A tyrosine sits among acidic and basic side chains on a helix of acylphosphatase from Flavobacteriales bacterium, near strands bearing hydrophobic residues. This protein is the target, and the binder is a nanobody.

Target: MIIHLNIKVHGKVQGVGFRKFAQRIANENSISGFCVNQIDGTVYLEIETTQMRADQFLEWMYRGSIMAKVSKIDVEPAKLEGFKYFEIRK

Starting nanobody: QVKLEESGGGLVQAGGSLRLSCAASGRTDSILFMGWFRQTPGKERELVAAIFWSSGSTHYADSVKGRFTISRDNAKSTVYLQMNSLKPEDTAVYYCAAFDSISYKTYWGPGTQVTVSS

Structure prediction before any mutation:
């Protein structure tokens, strides 16, 4: 069963290699979606994958890239969009 | 719902040790991870340590690696933070957090003060 999650990552998460980190984890686990920096300083992501892979992805997001400092992550389920790969937007 | 209660905070001299405990109660069967965050006035909360339920793996902030150890009690929904070689810069309010994979919500404890005097 494929699910869709909208994810917002808060903290010191822009300009620290976070989006490339997220893409690497997604590609290694066959997770589709995207990530993008937000004007408010957060990183926004949408992913489509199984529940188990989504849980593992969230664990990695909380760890963050080497220079990142994650303070919290907001998650909301949503309808499938049918992403085919994981991309960094903007 | 998940309820969290911290204990073990207090005042300690630099170089000393403290052990924090966090007990989770309520619906705890879908907790993905539990961890500790800390906050000083005027700064945002920062992750200190986390333990992930499915893998049993742990994660630490660079500033506490080698000094702090997170663990959990297999018989209870309780997480511990052993804080050794404490420094004045470790002074903060420490919050327990639990992330529930069904509701996608983070539950927070009320916080416990840790003060390290020089």
């Amino acid at each position: 069963m494929i699910i869709h999650l909208n994810i917002k990552v808060h903290g010191k998460v822009q300009g620290v290699g976070f989006r490339k980190f997220a893409q690497r984890i997604a590609n290694e686990n066959s997770i589709s979606g995207f990530c993008v920096n937000q004007i408010d300083g957060t990183v926004y992501l949408e992913i489509e994958t199984t529940q188990m892979r989504a849980d593992q992805f969230l664990e990695w997001m909380y760890r963050g890239s080497i220079m990142a400092k994650v303070s919290k992550i907001d998650v909301e389920p949503a309808k499938l969009e049918g992403f085919k790969y994981f991309e960094i937007r903007k | 719902q998940v309820k969290l209660e911290e204990s073990g905070g207090g005042l300690v001299q630099a170089g000393g040790s403290l052990r924090l405990s966090c007990a989770a109660s309520g619906r705890t069967d879908s907790i993905l991870f539990m961890g500790w965050f800390r906050q000083t006035p005027g700064k945002e909360r920062e992750l200190v340590a986390a333990i992930f339920w499915s893998s049993g793996s742990t994660h630490y902030a660079d500033s506490v690696k080698g000094r702090f150890t997170i663990s959990r009690d297999n018989a209870k929904s309780t997480v511990y933070l052993q804080m050794n070689s404490l420094k004045p810069e470790d002074t903060a309010v420490y919050y327990c957090a639990a992330f529930d994979s069904i509701s996608y919500k983070t539950y927070w404890g009320p916080g416990t003060q840790v003060t390290v005097s020089s």

All structures and binding effects here are computed, and none has been measured. Numbering runs sequentially along each chain, without an antibody scheme. Each step makes replacements in the template, the best binder so far, which initially has no reliably modelled position on the target.

Step 1, F33L/S54R/S57F/S101R, is predicted to boost binding and becomes the template. L33 in CDR1 rests against target Y62, F57 in CDR2 lies across target E59, Y62 and R63, and R101 in CDR3 forms a salt bridge with target D55. R54 finds no lasting partner. Nonpolar packing and charge pairing may both help.

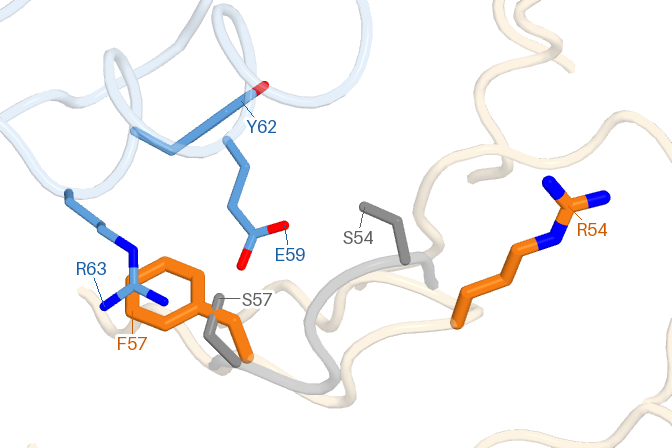
S57F and S54R near target E59, Y62 and R63, with the old binder overlaid on the new pose, old side chains gray, new ones orange and target residues blue. Dashes in these pictures mark polar contacts in a single prediction; the discussion ignores those that don't recur across predictions.

Step 2, F57N/F99W/R101D/Y104K, underperforms badly in silico, with no dependable pose. D101 puts an acid where arginine paired with target D55. In CDR3, W99 enlarges a ring touching target V75, and K104 brings charge where tyrosine met target L5, V75 and P77. N57 also gives up an aromatic contact.

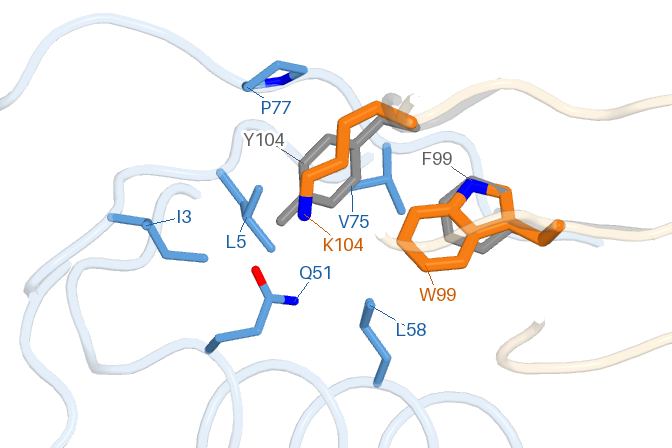
Y104K and F99W on the template's pose, near target L5, Q51, V75 and P77.

With step 3, D29S/T58A/F99L/S103N, predicted affinity rises sharply, and all are carried forward. L99 drops the contact with target V75, N103 grazes target P77, and binder positions 29 and 58 still have no steady partner. Elsewhere, R101 gains packing against target Q51, while binder L32 leaves target L58. These modest shifts do not explain so large a gain.

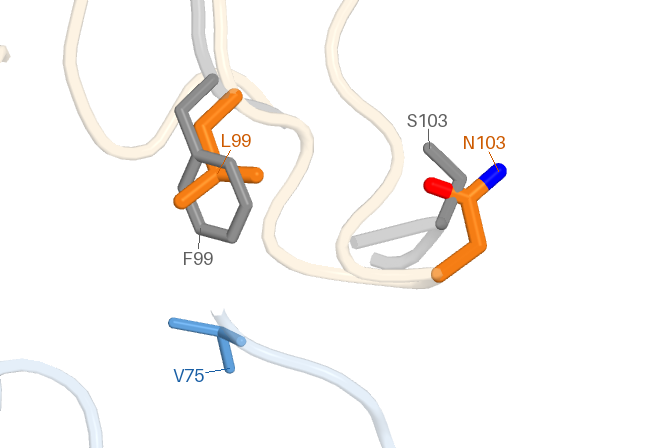
F99L and S103N with target V75.

Step 4, L33F/S55D/Y104W, brings a large predicted loss, and the binder no longer docks convincingly. Binder S55 in CDR2 hydrogen-bonds to target E59, which would probably repel an aspartate. F33 and W104 add bulk at existing contacts.

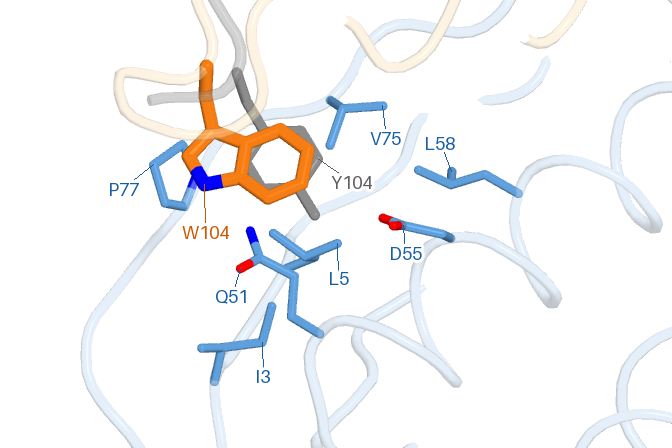
Y104W on the template's pose, near target L5, V75 and P77.

After step 5, F52Y/F57L/I102P/Y104F, predicted binding is far weaker and the pose uncertain. Y52 adds a hydroxyl to a CDR2 ring nestled against target L58, E59 and Y62, while F104 removes one. L57 loses a flat face, and proline may constrain CDR3. Even fairly conservative replacements can be costly together.

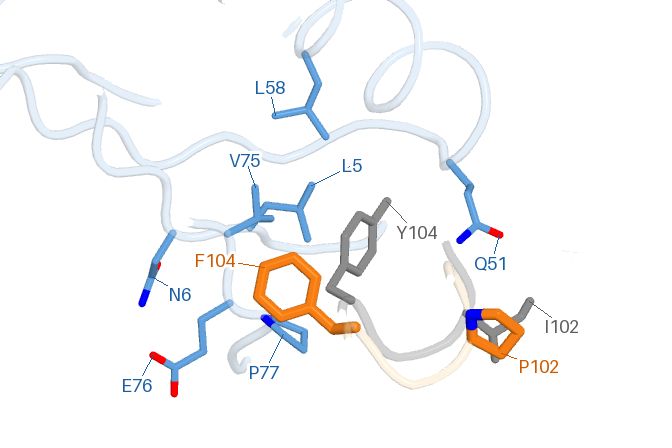
Y104F and I102P on the template's pose, near target L5, Q51, V75 and P77.

Step 6, F52Y/S55W/R101N/Y104S, is predicted to diminish binding greatly, leaving no clear placement. N101 cannot keep the salt bridge to target D55, W55 puts a bulky ring where serine bonded to target E59, and S104 is probably too short to cover the target's hydrophobic strand residues.

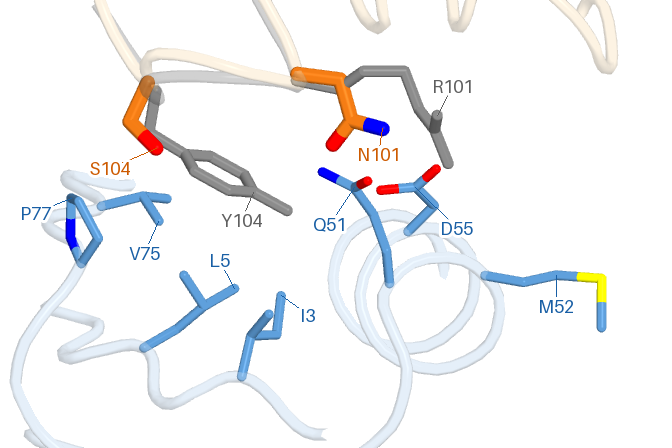
Y104S and R101N on the template's pose, near target L5, Q51, D55 and V75.

For step 7, L32N/F52L/R101A/Y104R, predicted affinity falls steeply and no firm pose emerges. Binder L32 and R101 both met target D55; asparagine offers less nonpolar surface, and alanine has no polar side chain. L52 and R104 each remove an interface ring.

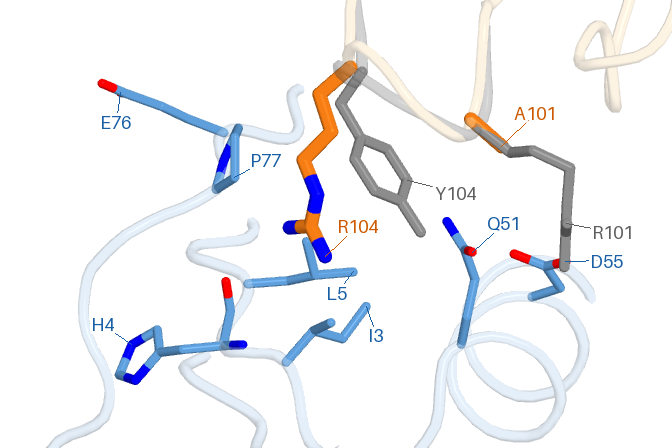
Y104R and R101A on the template's pose, near target L5, Q51, D55 and P77.

Step 8, F52N/F57W/Y104W, strongly underperforms in silico, without a settled complex. N52 withdraws hydrophobic surface from the target helix. The tryptophans keep positions 57 and 104 aromatic, but may fit poorly or simply fail to compensate.

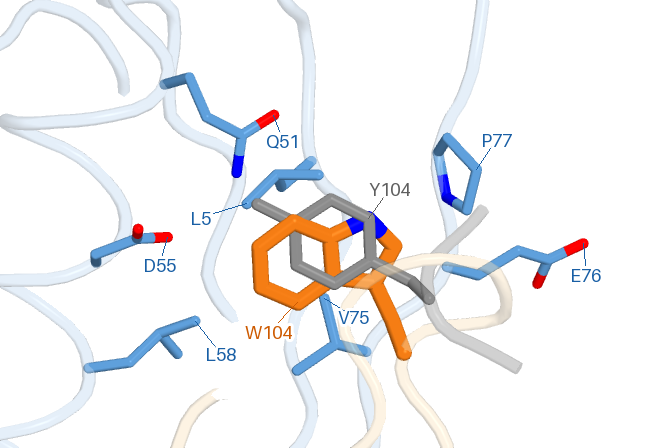
Y104W with target L5, L58, V75 and P77.

Step 9, A58K/R101S/I102S, yields a predicted gain and becomes the template. S101 trades the salt bridge for a hydrogen bond to target D55, S102 brushes target Q51, and binder K58 makes no steady contact. Y104 now also hydrogen-bonds to target D55 and packs against target L58. Smaller CDR3 neighbours may let the tyrosine settle closer, though no single replacement can be credited.

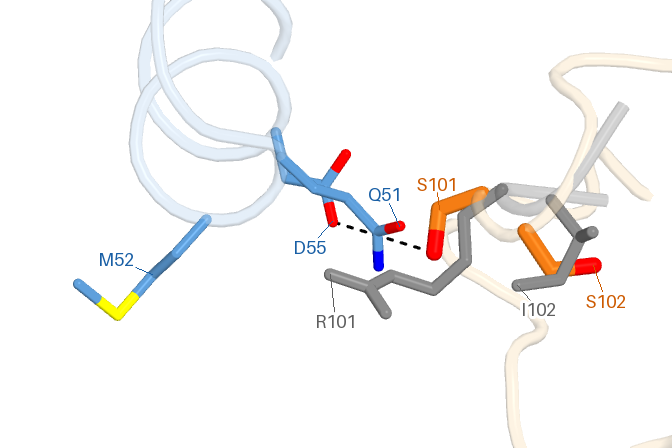
R101S and I102S with target Q51, M52 and D55.

Step 10, L33K/S55Y/S101P/Y104D, makes predicted binding much weaker and the placement unreliable. P101 and D104 remove the hydroxyls that bonded to target D55, and D104 brings a like charge near it. K33 puts charge against target Y62, while Y55 may crowd target E59.

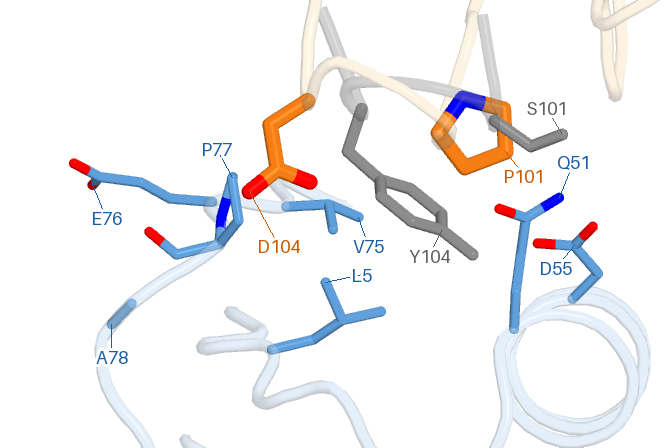
Y104D and S101P on the template's pose, near target L5, Q51, D55 and V75.

A large predicted loss follows step 11, L33E/F57S/K58T, and the pose dissolves. Binder K58 had no regular partner, so the likelier causes are E33 and S57, which both strip nonpolar packing from target Y62.

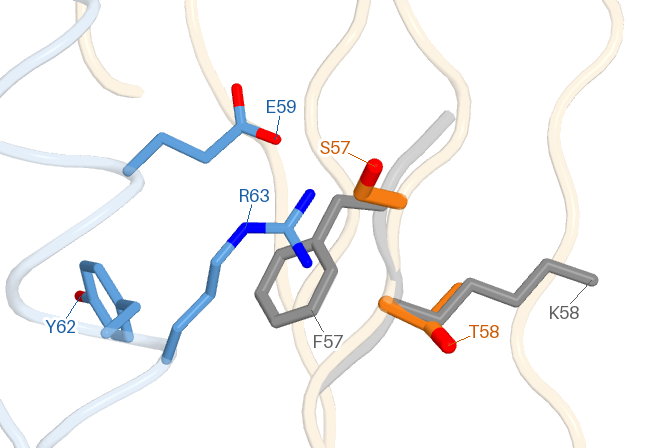
F57S and K58T on the template's pose, near target E59, Y62 and R63.

In step 12, F52N/S55H/F57Y, predicted affinity falls a long way, with no credible docking. Every replaced residue touched target E59. N52 loses a ring, H55 changes the reach of a hydrogen-bonding group, and Y57 adds a hydroxyl, so their effects cannot be separated.

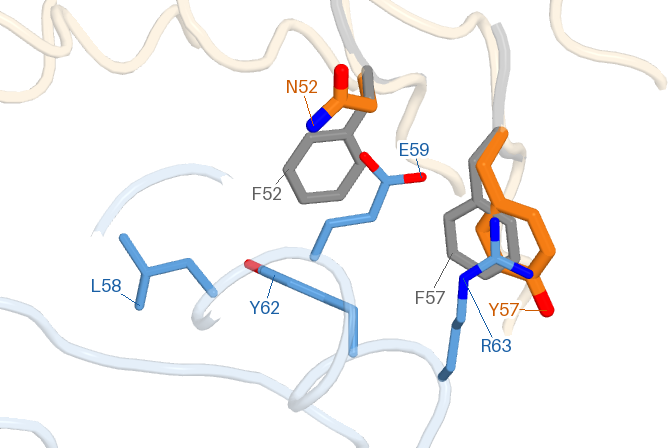
F57Y and F52N on the template's pose, near target L58, E59, Y62 and R63.

Step 13, L33R/F57R/S102I/N103S, underperforms by a wide margin in silico and lacks a trustworthy pose. Positions 102 and 103 revert to residues that an earlier template tolerated. Suspicion therefore falls on the arginines, which replace hydrophobic contacts with target Y62; R57 may also be repelled by target R63.

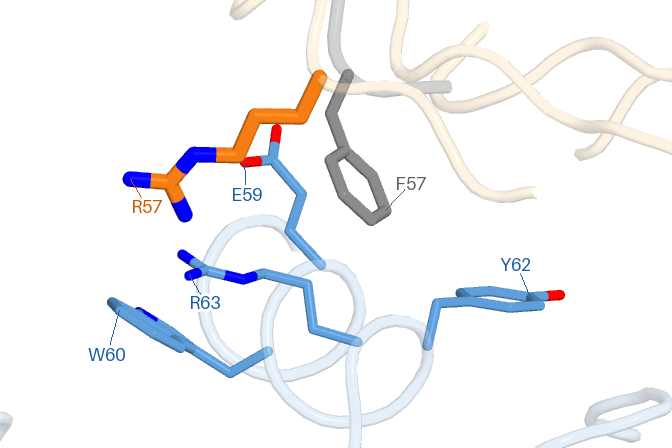
F57R with target E59, Y62 and R63.

Step 14, F52I/F57H/S102T/Y104N, is predicted to diminish binding severely, leaving the complex unresolved. I52 and H57 offer the helix a branched chain and a smaller, polar ring. T102 alters only a glancing contact, whereas N104 probably cannot span target I3, L5, L58 and V75.

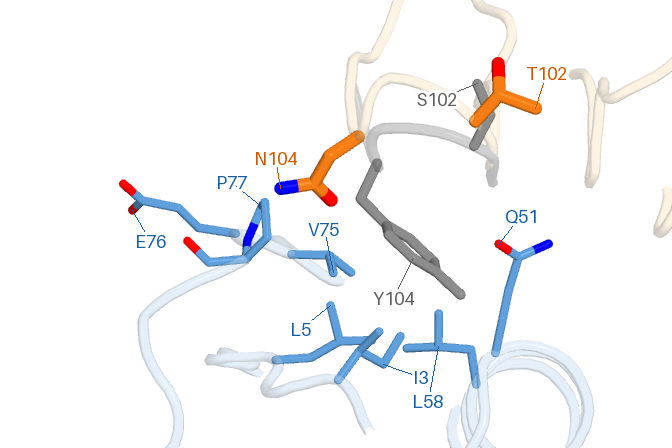
Y104N and S102T on the template's pose, near target I3, L5, L58 and V75.

With step 15, L33V/F57L/Y104R, predicted binding is again far weaker and no pose is convincing. V33 and L57 stay hydrophobic but may cover target Y62 less well. R104 could in principle pair with target D55, yet it brings charge to a nonpolar patch.

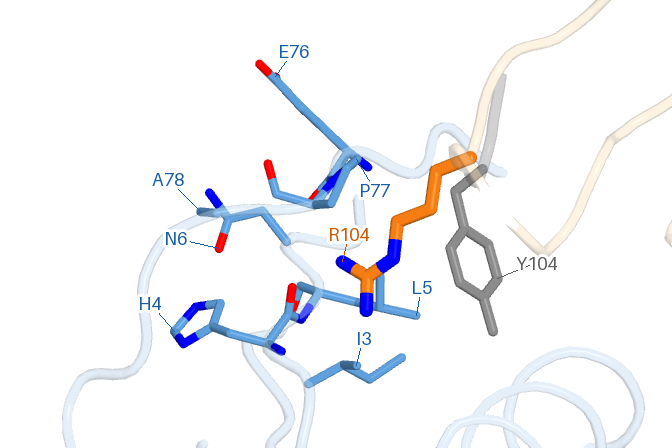
Y104R on the template's pose, near target I3, L5 and P77.

Step 16, L33R/F57I/S102I/N103S, gives a heavy predicted loss, with the binder's position in doubt. It differs from step 13 only at position 57. Isoleucine there does not rescue the design, so the charge of R57 cannot be the whole explanation; R33 and the missing ring remain suspects.

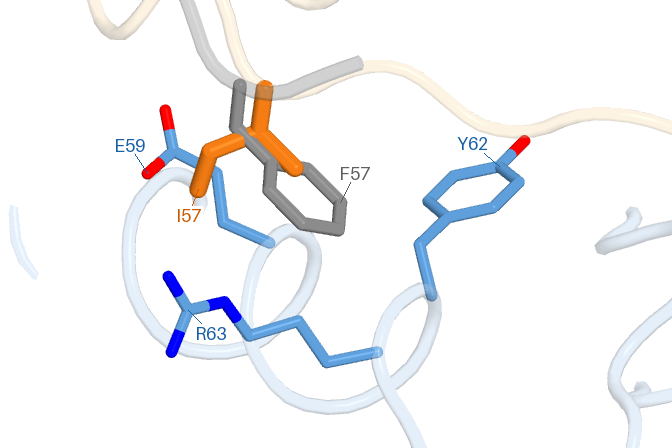
F57I with target E59, Y62 and R63.

At step 17, F52L/F57N/H59S/Y104L, predicted affinity falls drastically and no stable placement is found. Binder H59 in CDR2 packed against target Y62 and V70 and hydrogen-bonded to the V70 backbone, a reach serine probably lacks. The other replacements remove aromatic rings, and L104 cannot bond to target D55.

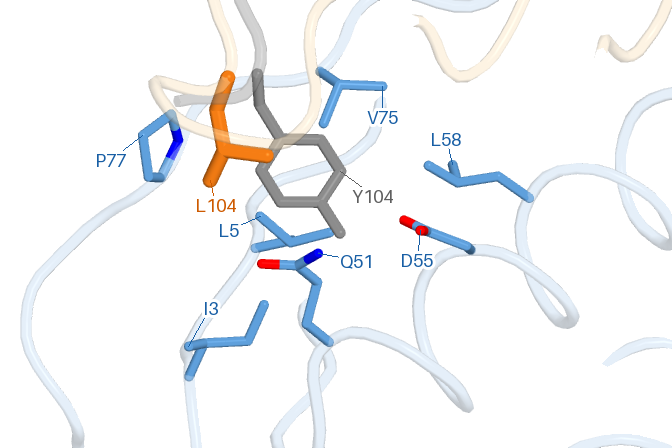
Y104L on the template's pose, near target I3, L5, D55, L58 and V75.

The best design overall comes from step 9 and incorporates steps 1 and 3. It far outperforms the start in silico and has a confidently modelled interface.

Final nanobody: QVKLEESGGGLVQAGGSLRLSCAASGRTSSILLMGWFRQTPGKERELVAAIFWRSGFKHYADSVKGRFTISRDNAKSTVYLQMNSLKPEDTAVYYCAALDSSNYKTYWGPGTQVTVSS

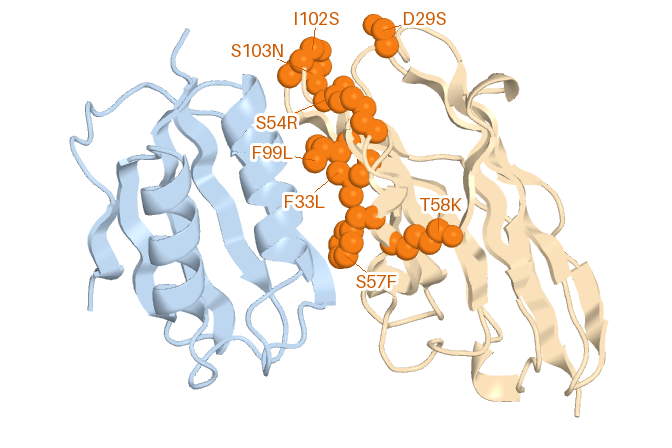
The final complex, with the target pale blue, the binder pale orange and side chains that differ from the start as orange spheres.

The predictions favor a binder that surrounds target Y62 with L33, F52, F57 and H59, the phenylalanines also lying against target E59. They favor tyrosine at 104, whose ring covers target I3, L5, L58 and V75 while its hydroxyl can reach target D55. Serines at binder positions 55 and 101 suit the acids E59 and D55 of the target, although arginine also serves at 101. At the edges, binder L32 rests on target D55, and framework residues L47 and D62 meet target S71 and K69, the latter through a salt bridge.

The changes to avoid appear to be acids facing the target's acids, charge at 33 or 104, bulk at 55, and any exchange of the rings at 52, 57 and 104, even for other aromatics. Because replacements always came in groups, these are inferences about a pattern, and the cost of each alone remains unknown.